Scientist: The target is 6,7-dimethyl-8-ribityllumazine synthase from Pediococcus pentosaceus.

Target sequence: MTEYLGTFNGSKLKIAIIVARFNDLVTKRLLDGAFQTLAQNGVSKEDIDIYWVPGAFEIPRVAQKISQKGNVDGIITLGAVVRGETSHYESVCSGVTSGIAQIALEGKVPVMFGVLMTENMEQALNRAGGKAGNKGSECATGLLEMIDIEQTIDRE

Starting minibinder sequence: MKKKAVVIEDNGAIIVVPEYEKGKEYIIPRIKYKIIAKAISEPIENNDYLIGFTTEIKKIKLN

Computed backbone of the complex, before any changes:
């Protein structure tokens, strides 16, 4: 039996972060968490590209373009969809989830799903540096681990 | 053809799994620990994939 366990070494990695402007009180905190965590694990600021998009539903298209260009090692997607902000909450959540998952599986680099889908703003804030941690930070550590695992597999 | 199954973890990682069913448990290795994750959502289905969310229910130290 062979186990592949990743590490958190971020040196020499180029990372793209896609972040939605909608609910930016939340998403700016997600971005801060992701950025700080990448830096703490050795990713240079010059190697982090930040792509602001209008809302969560624009994330899949931008992620696809970035993944297809092939000039980054991993992608973090950050957004916040809060119930009651649109009459289409379930459709938006489903479409964003399906789109990001498909691009992650069909692309050449790991893509982390950091889109919060909550009942209210308090829940979103609690997951963006509040009582429930920071989803952006969690995505950053998870991305570094997945990049290392996938690079290990590629070396054989 | 059988659709591939995918889970999205608490940290946003997207992982292919052999099958997805709400309530199913997965053993997922991490650095210095393993987690047991439980499928908590009804699946989302598109043309290619069956997609669900998992949450960590237990952490097991490896060392």
């Amino acid at each position: 039996m062979t186990e592949y366990l990743g590490t958190f070494n971020g040196s020499k990695l180029k990372i793209a972060i896609i972040v939605a402007r909608f609910n930016d009180l939340v998403t700016k905190r997600l971005l801060d968490g992701a950025f700080q965590t990448l830096a703490q694990n050795g990713v240079s600021k010059e190697d982090i590209d930040i792509y602001w998009v209008p809302g969560a539903f624009e994330i899949p298209r931008v992620a696809q373009k970035i993944s297809q260009k092939g000039n980054v090692d991993g992608i973090i997607t950050l957004g916040a969809v809060v119930r009651g902000e649109t009459s289409h909450y379930e459709s938006v959540c489903s479409g964003v989830t399906s789109g990001i998952a498909q691009i992650a599986l069909e692309g050449k680099v790991p893509v982390m799903f950091g889109v919060l889908m909550t009942e209210n703003m308090e829940q979103a804030l609690n997951r963006a540096g509040g009582k429930a941690g920071n989803k952006g930070s969690e995505c950053a550590t998870g991305l570094l681990e997945m990049i290392d695992i996938e690079q290990t597999i590629d070396r054989e | 053809m059988k659709k591939k199954a995918v889970v999205i973890e608490d940290n946003g990682a997207i992982i292919v799994v052999p099958e997805y069913e709400k309530g199913k448990e997965y053993i997922i290795p991490r650095i210095k620990y393993k987690i047991i994750a439980k499928a908590i959502s009804e699946p989302i289905e598109n043309n290619d994939y069956l997609i669900g969310f998992t949450t960590e229910i237990k952490k097991i130290k490896l060392n």

All structures and changes in binding here are computed, not measured.

The first design changes N to H at binder position 46, in the fifth strand, where asparagine hydrogen-bonds to the target's S98. What happens?

Colleague: The change is predicted to be beneficial, so this becomes the running best. H46 rests against S98 and hydrogen-bonds to the target's Q102, while the binder's D48 no longer sits near the like-charged target residue E106. The ring probably helps by offering both a packing surface and a polar group.

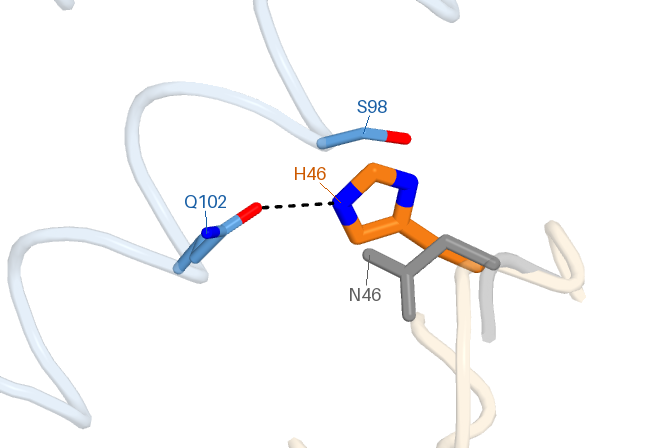
N to H at binder position 46 beside target S98 and Q102, with the old side chain gray, the new one orange and target residues blue. Throughout, dashed lines are the polar contacts of just the one model drawn; only those that persist from model to model count as bonds in the text.

Scientist: Next come D to Q at position 10, A to L at 13 and R to Y at 30. The backbone of D10 hydrogen-bonds to target K135, A13 touches target M112 and M146, and R30 forms a salt bridge with target E145.

Colleague: The predicted effect is strongly negative, and the binder has no reliable placement. Leucine may crowd the methionines, but the three changes cannot be separated.

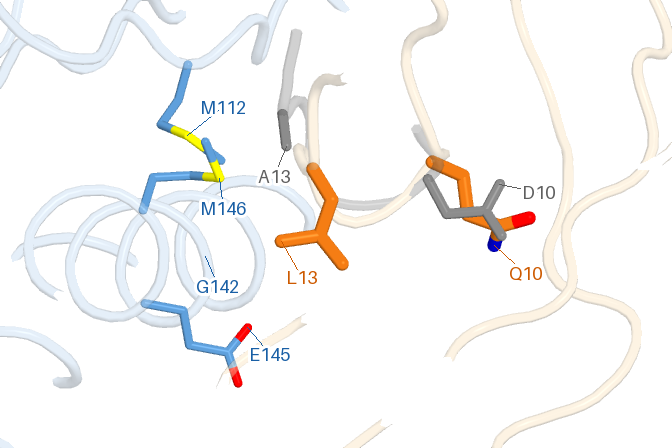
A to L at 13 and D to Q at 10, overlaid on the earlier pose near target M112, G142, E145 and M146.

Scientist: What about K to E at position 38, Y to F at 49 and F to Y at 53? K38 has no lasting target contact. In the sixth strand, Y49 lies against target Q102 and L105 and hydrogen-bonds to the Q102 backbone, while F53 meets target T97, F113 and M117.

Colleague: This design is far inferior by the score, with no dependable pose. Removing a bonding hydroxyl at 49 or adding one in the largely nonpolar site at 53 could be costly, though neither is isolated.

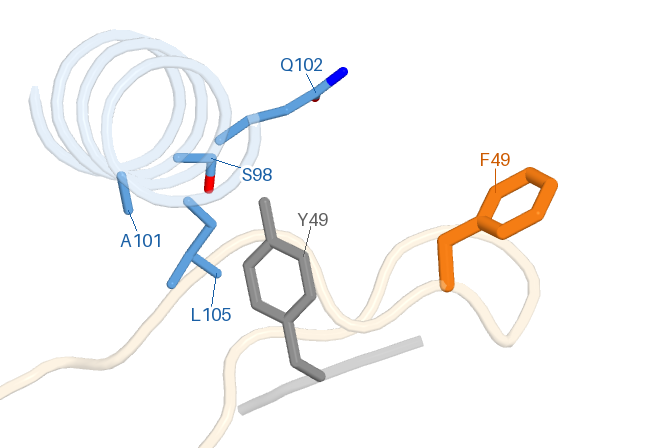
Y to F at 49, overlaid on the earlier pose near target S98, A101, Q102 and L105.

Scientist: Now R to K at position 30 alone, the loop residue salt-bridged to target E145?

Colleague: That is predicted to strengthen binding, and it joins H46 in the running best. K30 leans against E145 without the salt bridge, while binder I31 gains contact with target I149 and binder Y33 with E145. The slimmer lysine may let the loop settle closer to this helix.

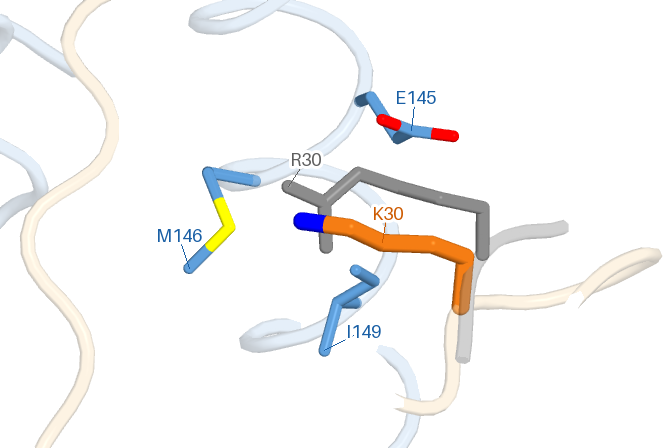
R to K at 30, with target E145, M146 and I149.

Scientist: Next door, I31 touches target D148 and I149. How does I to L at position 31 fare?

Colleague: It is predicted to be highly deleterious, and no convincing complex emerges. Leucine is similarly large and hydrophobic, so the contacts do not explain the result.

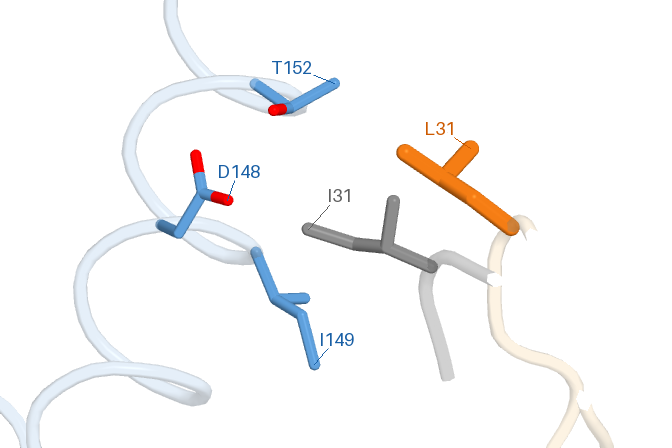
I to L at 31, overlaid on the earlier pose near target D148, I149 and T152.

Scientist: And I to V at position 14, in the second strand, where isoleucine touches target A104?

Colleague: The predicted effect is negative, so I14 stays. Valine still reaches A104, but with one carbon fewer it probably fills this hydrophobic space less well.

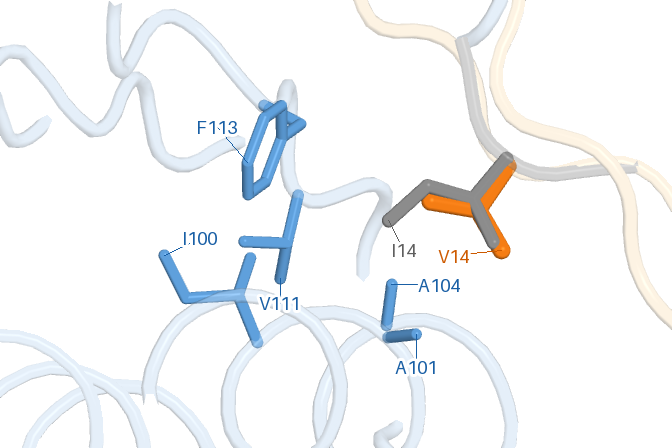
I to V at 14, with target I100, A101, A104, V111 and F113.

Scientist: In the first strand, I8 sits against target F113. What does I to Q at position 8 do?

Colleague: It is predicted to weaken binding greatly, leaving the pose uncertain. A polar amide is probably a poor substitute for hydrocarbon beside that aromatic ring.

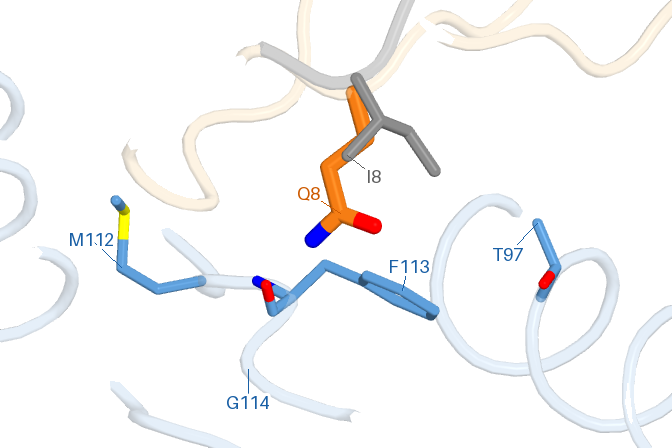
I to Q at 8, overlaid on the earlier pose near target T97, M112, F113 and G114.

Scientist: Then G to L at position 12? This second-strand glycine hydrogen-bonds to target F113, backbone to backbone.

Colleague: That design is far inferior by the score and cannot be placed reliably. Strand pairing brings the backbones close, and there may be no room here for a bulky side chain.

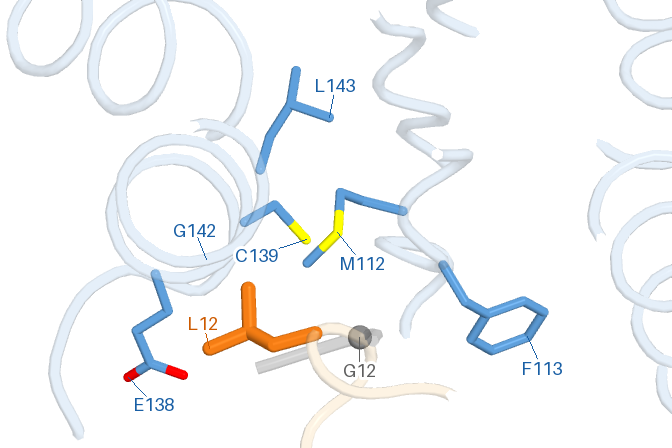
G to L at 12, overlaid on the earlier pose near target M112, F113, E138, C139, G142 and L143.

Scientist: The next design combines V to P at position 16, P to K at 29 and I to L at 31. V16 only grazes target L105, P29 has no persistent target contact, and I31 touches target D148 and I149.

Colleague: The predicted effect is positive, and all three enter the running best. P16 still only brushes L105, K29 makes no stable contact, and L31 adds target T152 to D148 and I149. Since leucine alone fared so poorly, its effect appears to depend on one or both companions. Removing one proline and adding another may reshape the backbone to suit it.

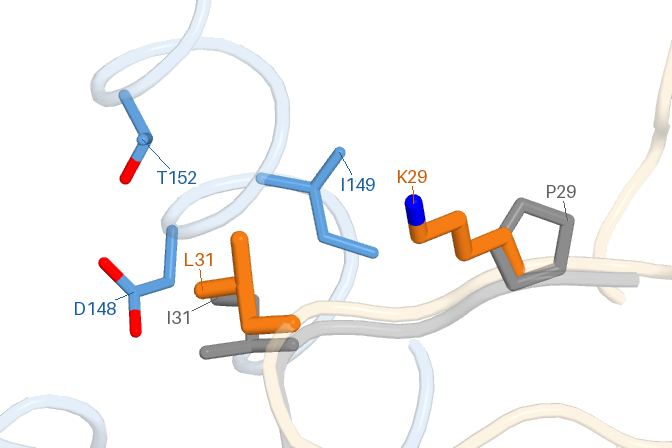
I to L at 31 and P to K at 29, with target D148, I149 and T152.

Scientist: What about I to M at position 51, where the sixth strand meets target S98 and A101?

Colleague: It is predicted to be deleterious. Methionine also reaches target T97, and binder Y49 gains contact with Q102, but H46 switches its hydrogen bond from Q102 to S98. The longer, more flexible side chain may disturb its neighbours' fit along the helix.

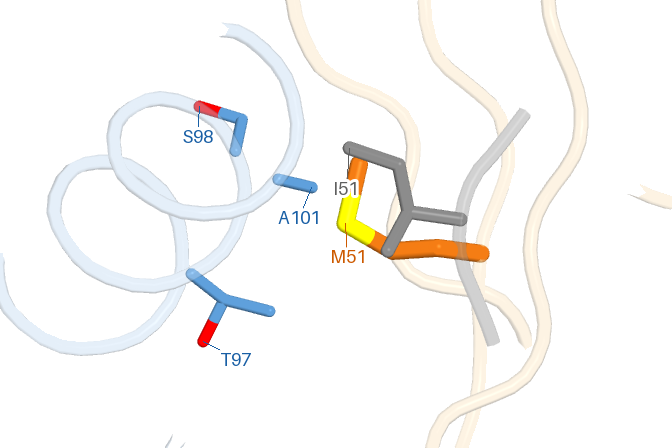
I to M at 51, with target T97, S98 and A101.

Scientist: Now D to L at position 10, the loop residue whose backbone bonds to target K135?

Colleague: Binding is predicted to weaken sharply, with no trustworthy pose. Leucine has the same backbone groups, so the side chain presumably matters indirectly. Aspartate may stabilize the turn, and its charge suits a nearby lysine.

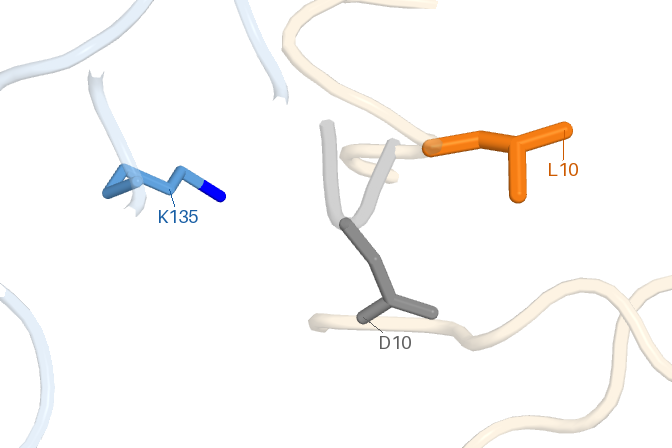
D to L at 10, with target K135.

Scientist: Take D to S at position 10, H to R at 46 and F to P at 53. D10 has that K135 bond, H46 engages target S98 and Q102, and F53 contacts target T97, F113 and M117.

Colleague: Together they are predicted to be strongly deleterious. S10 keeps the backbone bond. R46 touches target G95 and S98 but lacks the Q102 bond, P53 holds no lasting contact, and binder I15 loses target M146. Losing the aromatic ring and putting proline in a strand are plausible causes, but the blame cannot be assigned to one change.

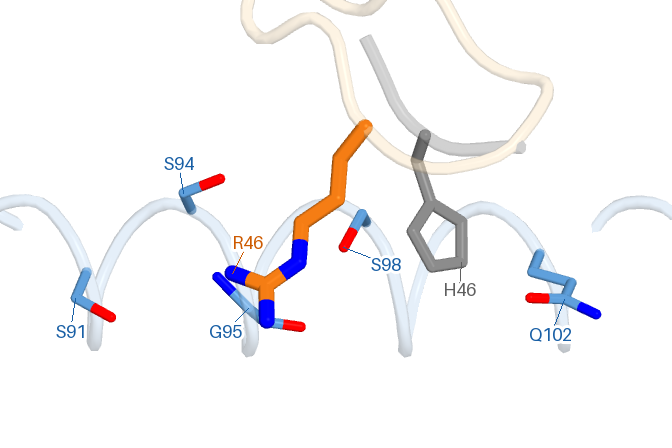
H to R at 46, with target S91, S94, G95, S98 and Q102.

Scientist: How about I to R at position 8, A to E at 13 and L to Q at 31? On the target, I8 touches F113, A13 touches M112 and M146, and L31 touches D148, I149 and T152.

Colleague: The predicted effect is very negative, and the binder finds no clear position. Each change puts a charged or polar group where hydrocarbon made the contact, so any of them could contribute.

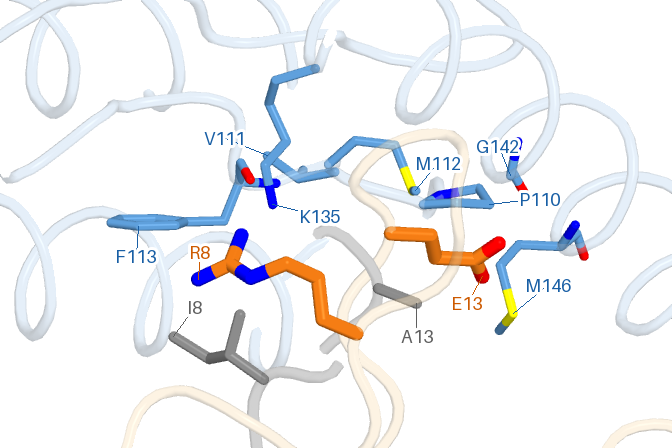
I to R at 8 and A to E at 13, overlaid on the earlier pose near target residues including M112, F113 and M146.

Scientist: K30 now lies against target E145 and I149. What if we change K back to R at position 30?

Colleague: That is inferior by the score, so lysine stays. Arginine restores the E145 salt bridge but loses I149, while binder Y49 gains contact with Q102. Both comparisons favor lysine, suggesting that fit matters more here than an exposed ion pair.

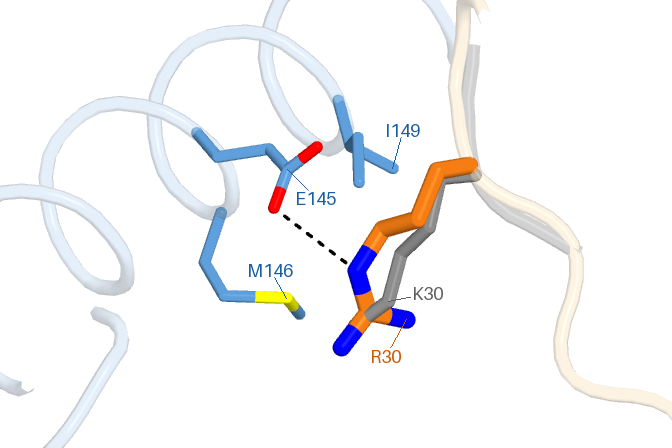
K to R at 30, with target E145, M146 and I149.

Scientist: Next are G to I at position 12, A to E at 13 and F to Y at 53. G12 pairs with the target's F113 backbone, A13 meets target M112 and M146, and F53 meets target T97, F113 and M117.

Colleague: They are predicted to weaken binding greatly, and the pose is unresolved. Bulk at 12 may obstruct strand pairing, as suspected for leucine. E13 and Y53 appear only in combinations, so their individual effects are unknown.

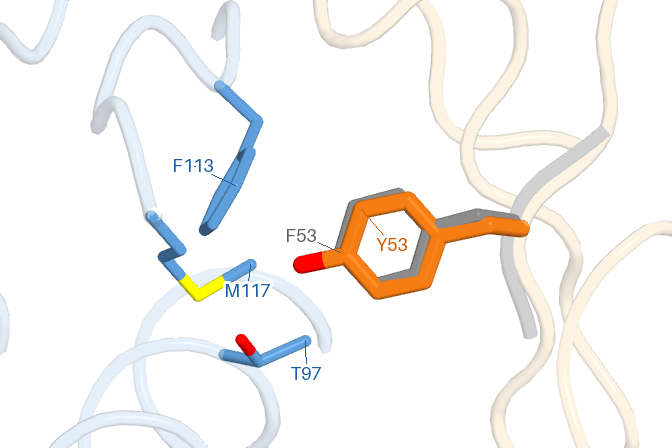
F to Y at 53, overlaid on the earlier pose near target T97, F113 and M117.

Scientist: And I to N at position 44, where the fifth strand touches target S94 and T97?

Colleague: That is predicted to be highly deleterious, with no credible placement. Although those target residues are polar, isoleucine probably covers their carbon atoms, and it favors a strand more than asparagine does.

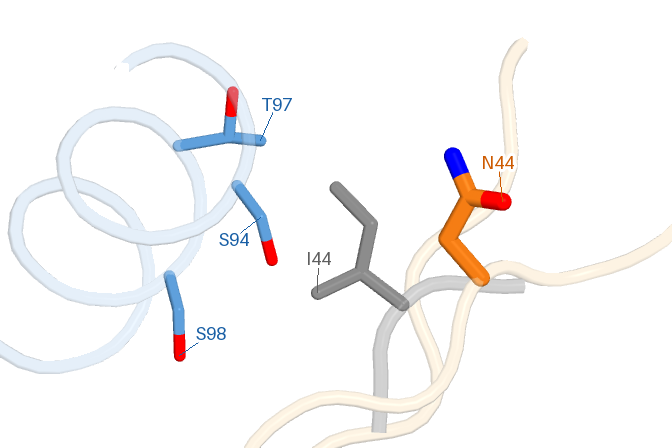
I to N at 44, overlaid on the earlier pose near target S94, T97 and S98.

Scientist: What about A to V at position 13, against target M112 and M146?

Colleague: The predicted effect is negative. Valine keeps both and adds target G142, and binder Y49 gains Q102. However, binder I15 loses M146 and K30 loses I149, so the extra bulk may push the binder off that helix.

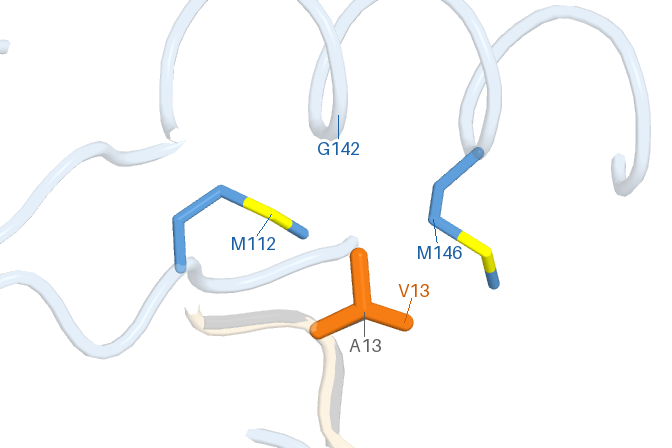
A to V at 13, with target M112, G142 and M146.

Scientist: Which design is best overall?

Colleague: The one carrying P16, K29, K30, L31 and H46. It is far superior to the start by the score, and its interface is confidently predicted.

Final sequence: MKKKAVVIEDNGAIIPVPEYEKGKEYIIKKLKYKIIAKAISEPIEHNDYLIGFTTEIKKIKLN

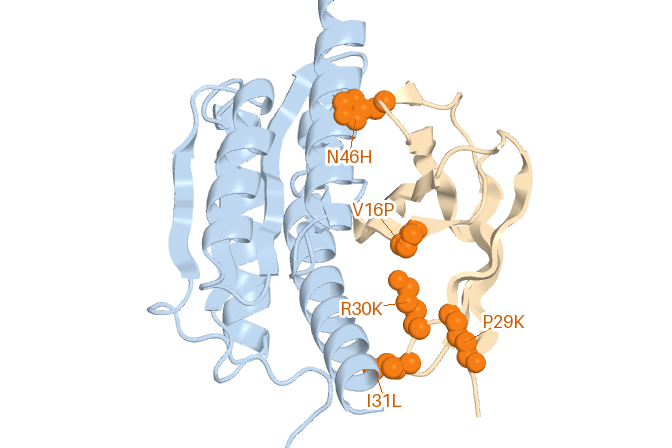
The whole final complex, with the target pale blue, the binder pale orange and side chains that differ from the start as orange spheres.

Scientist: So what does this target want from a binder?

Colleague: The predictions favor a strand paired with the target's F113 backbone, with glycine at binder position 12 and alanine at 13. Around it they favor hydrophobic side chains: I8 and F53 against target F113, I14 against A104, I44 against S94 and T97, and I51 against S98 and A101. The evidence for F53 comes only from combined changes.

At the edges, they favor aspartate in the binder's turn at 10, histidine at 46 bonding to target Q102, and lysine at 30 beside target E145 and I149. Leucine at 31 is favored in the company of P16 and K29, but not alone.

They argue against bulk at binder positions 12 and 13, polar replacements at 8 and 44, leucine at 10, a shorter side chain at 14 and methionine at 51. An added contact or salt bridge can still be predicted to weaken binding when other contacts are lost with it.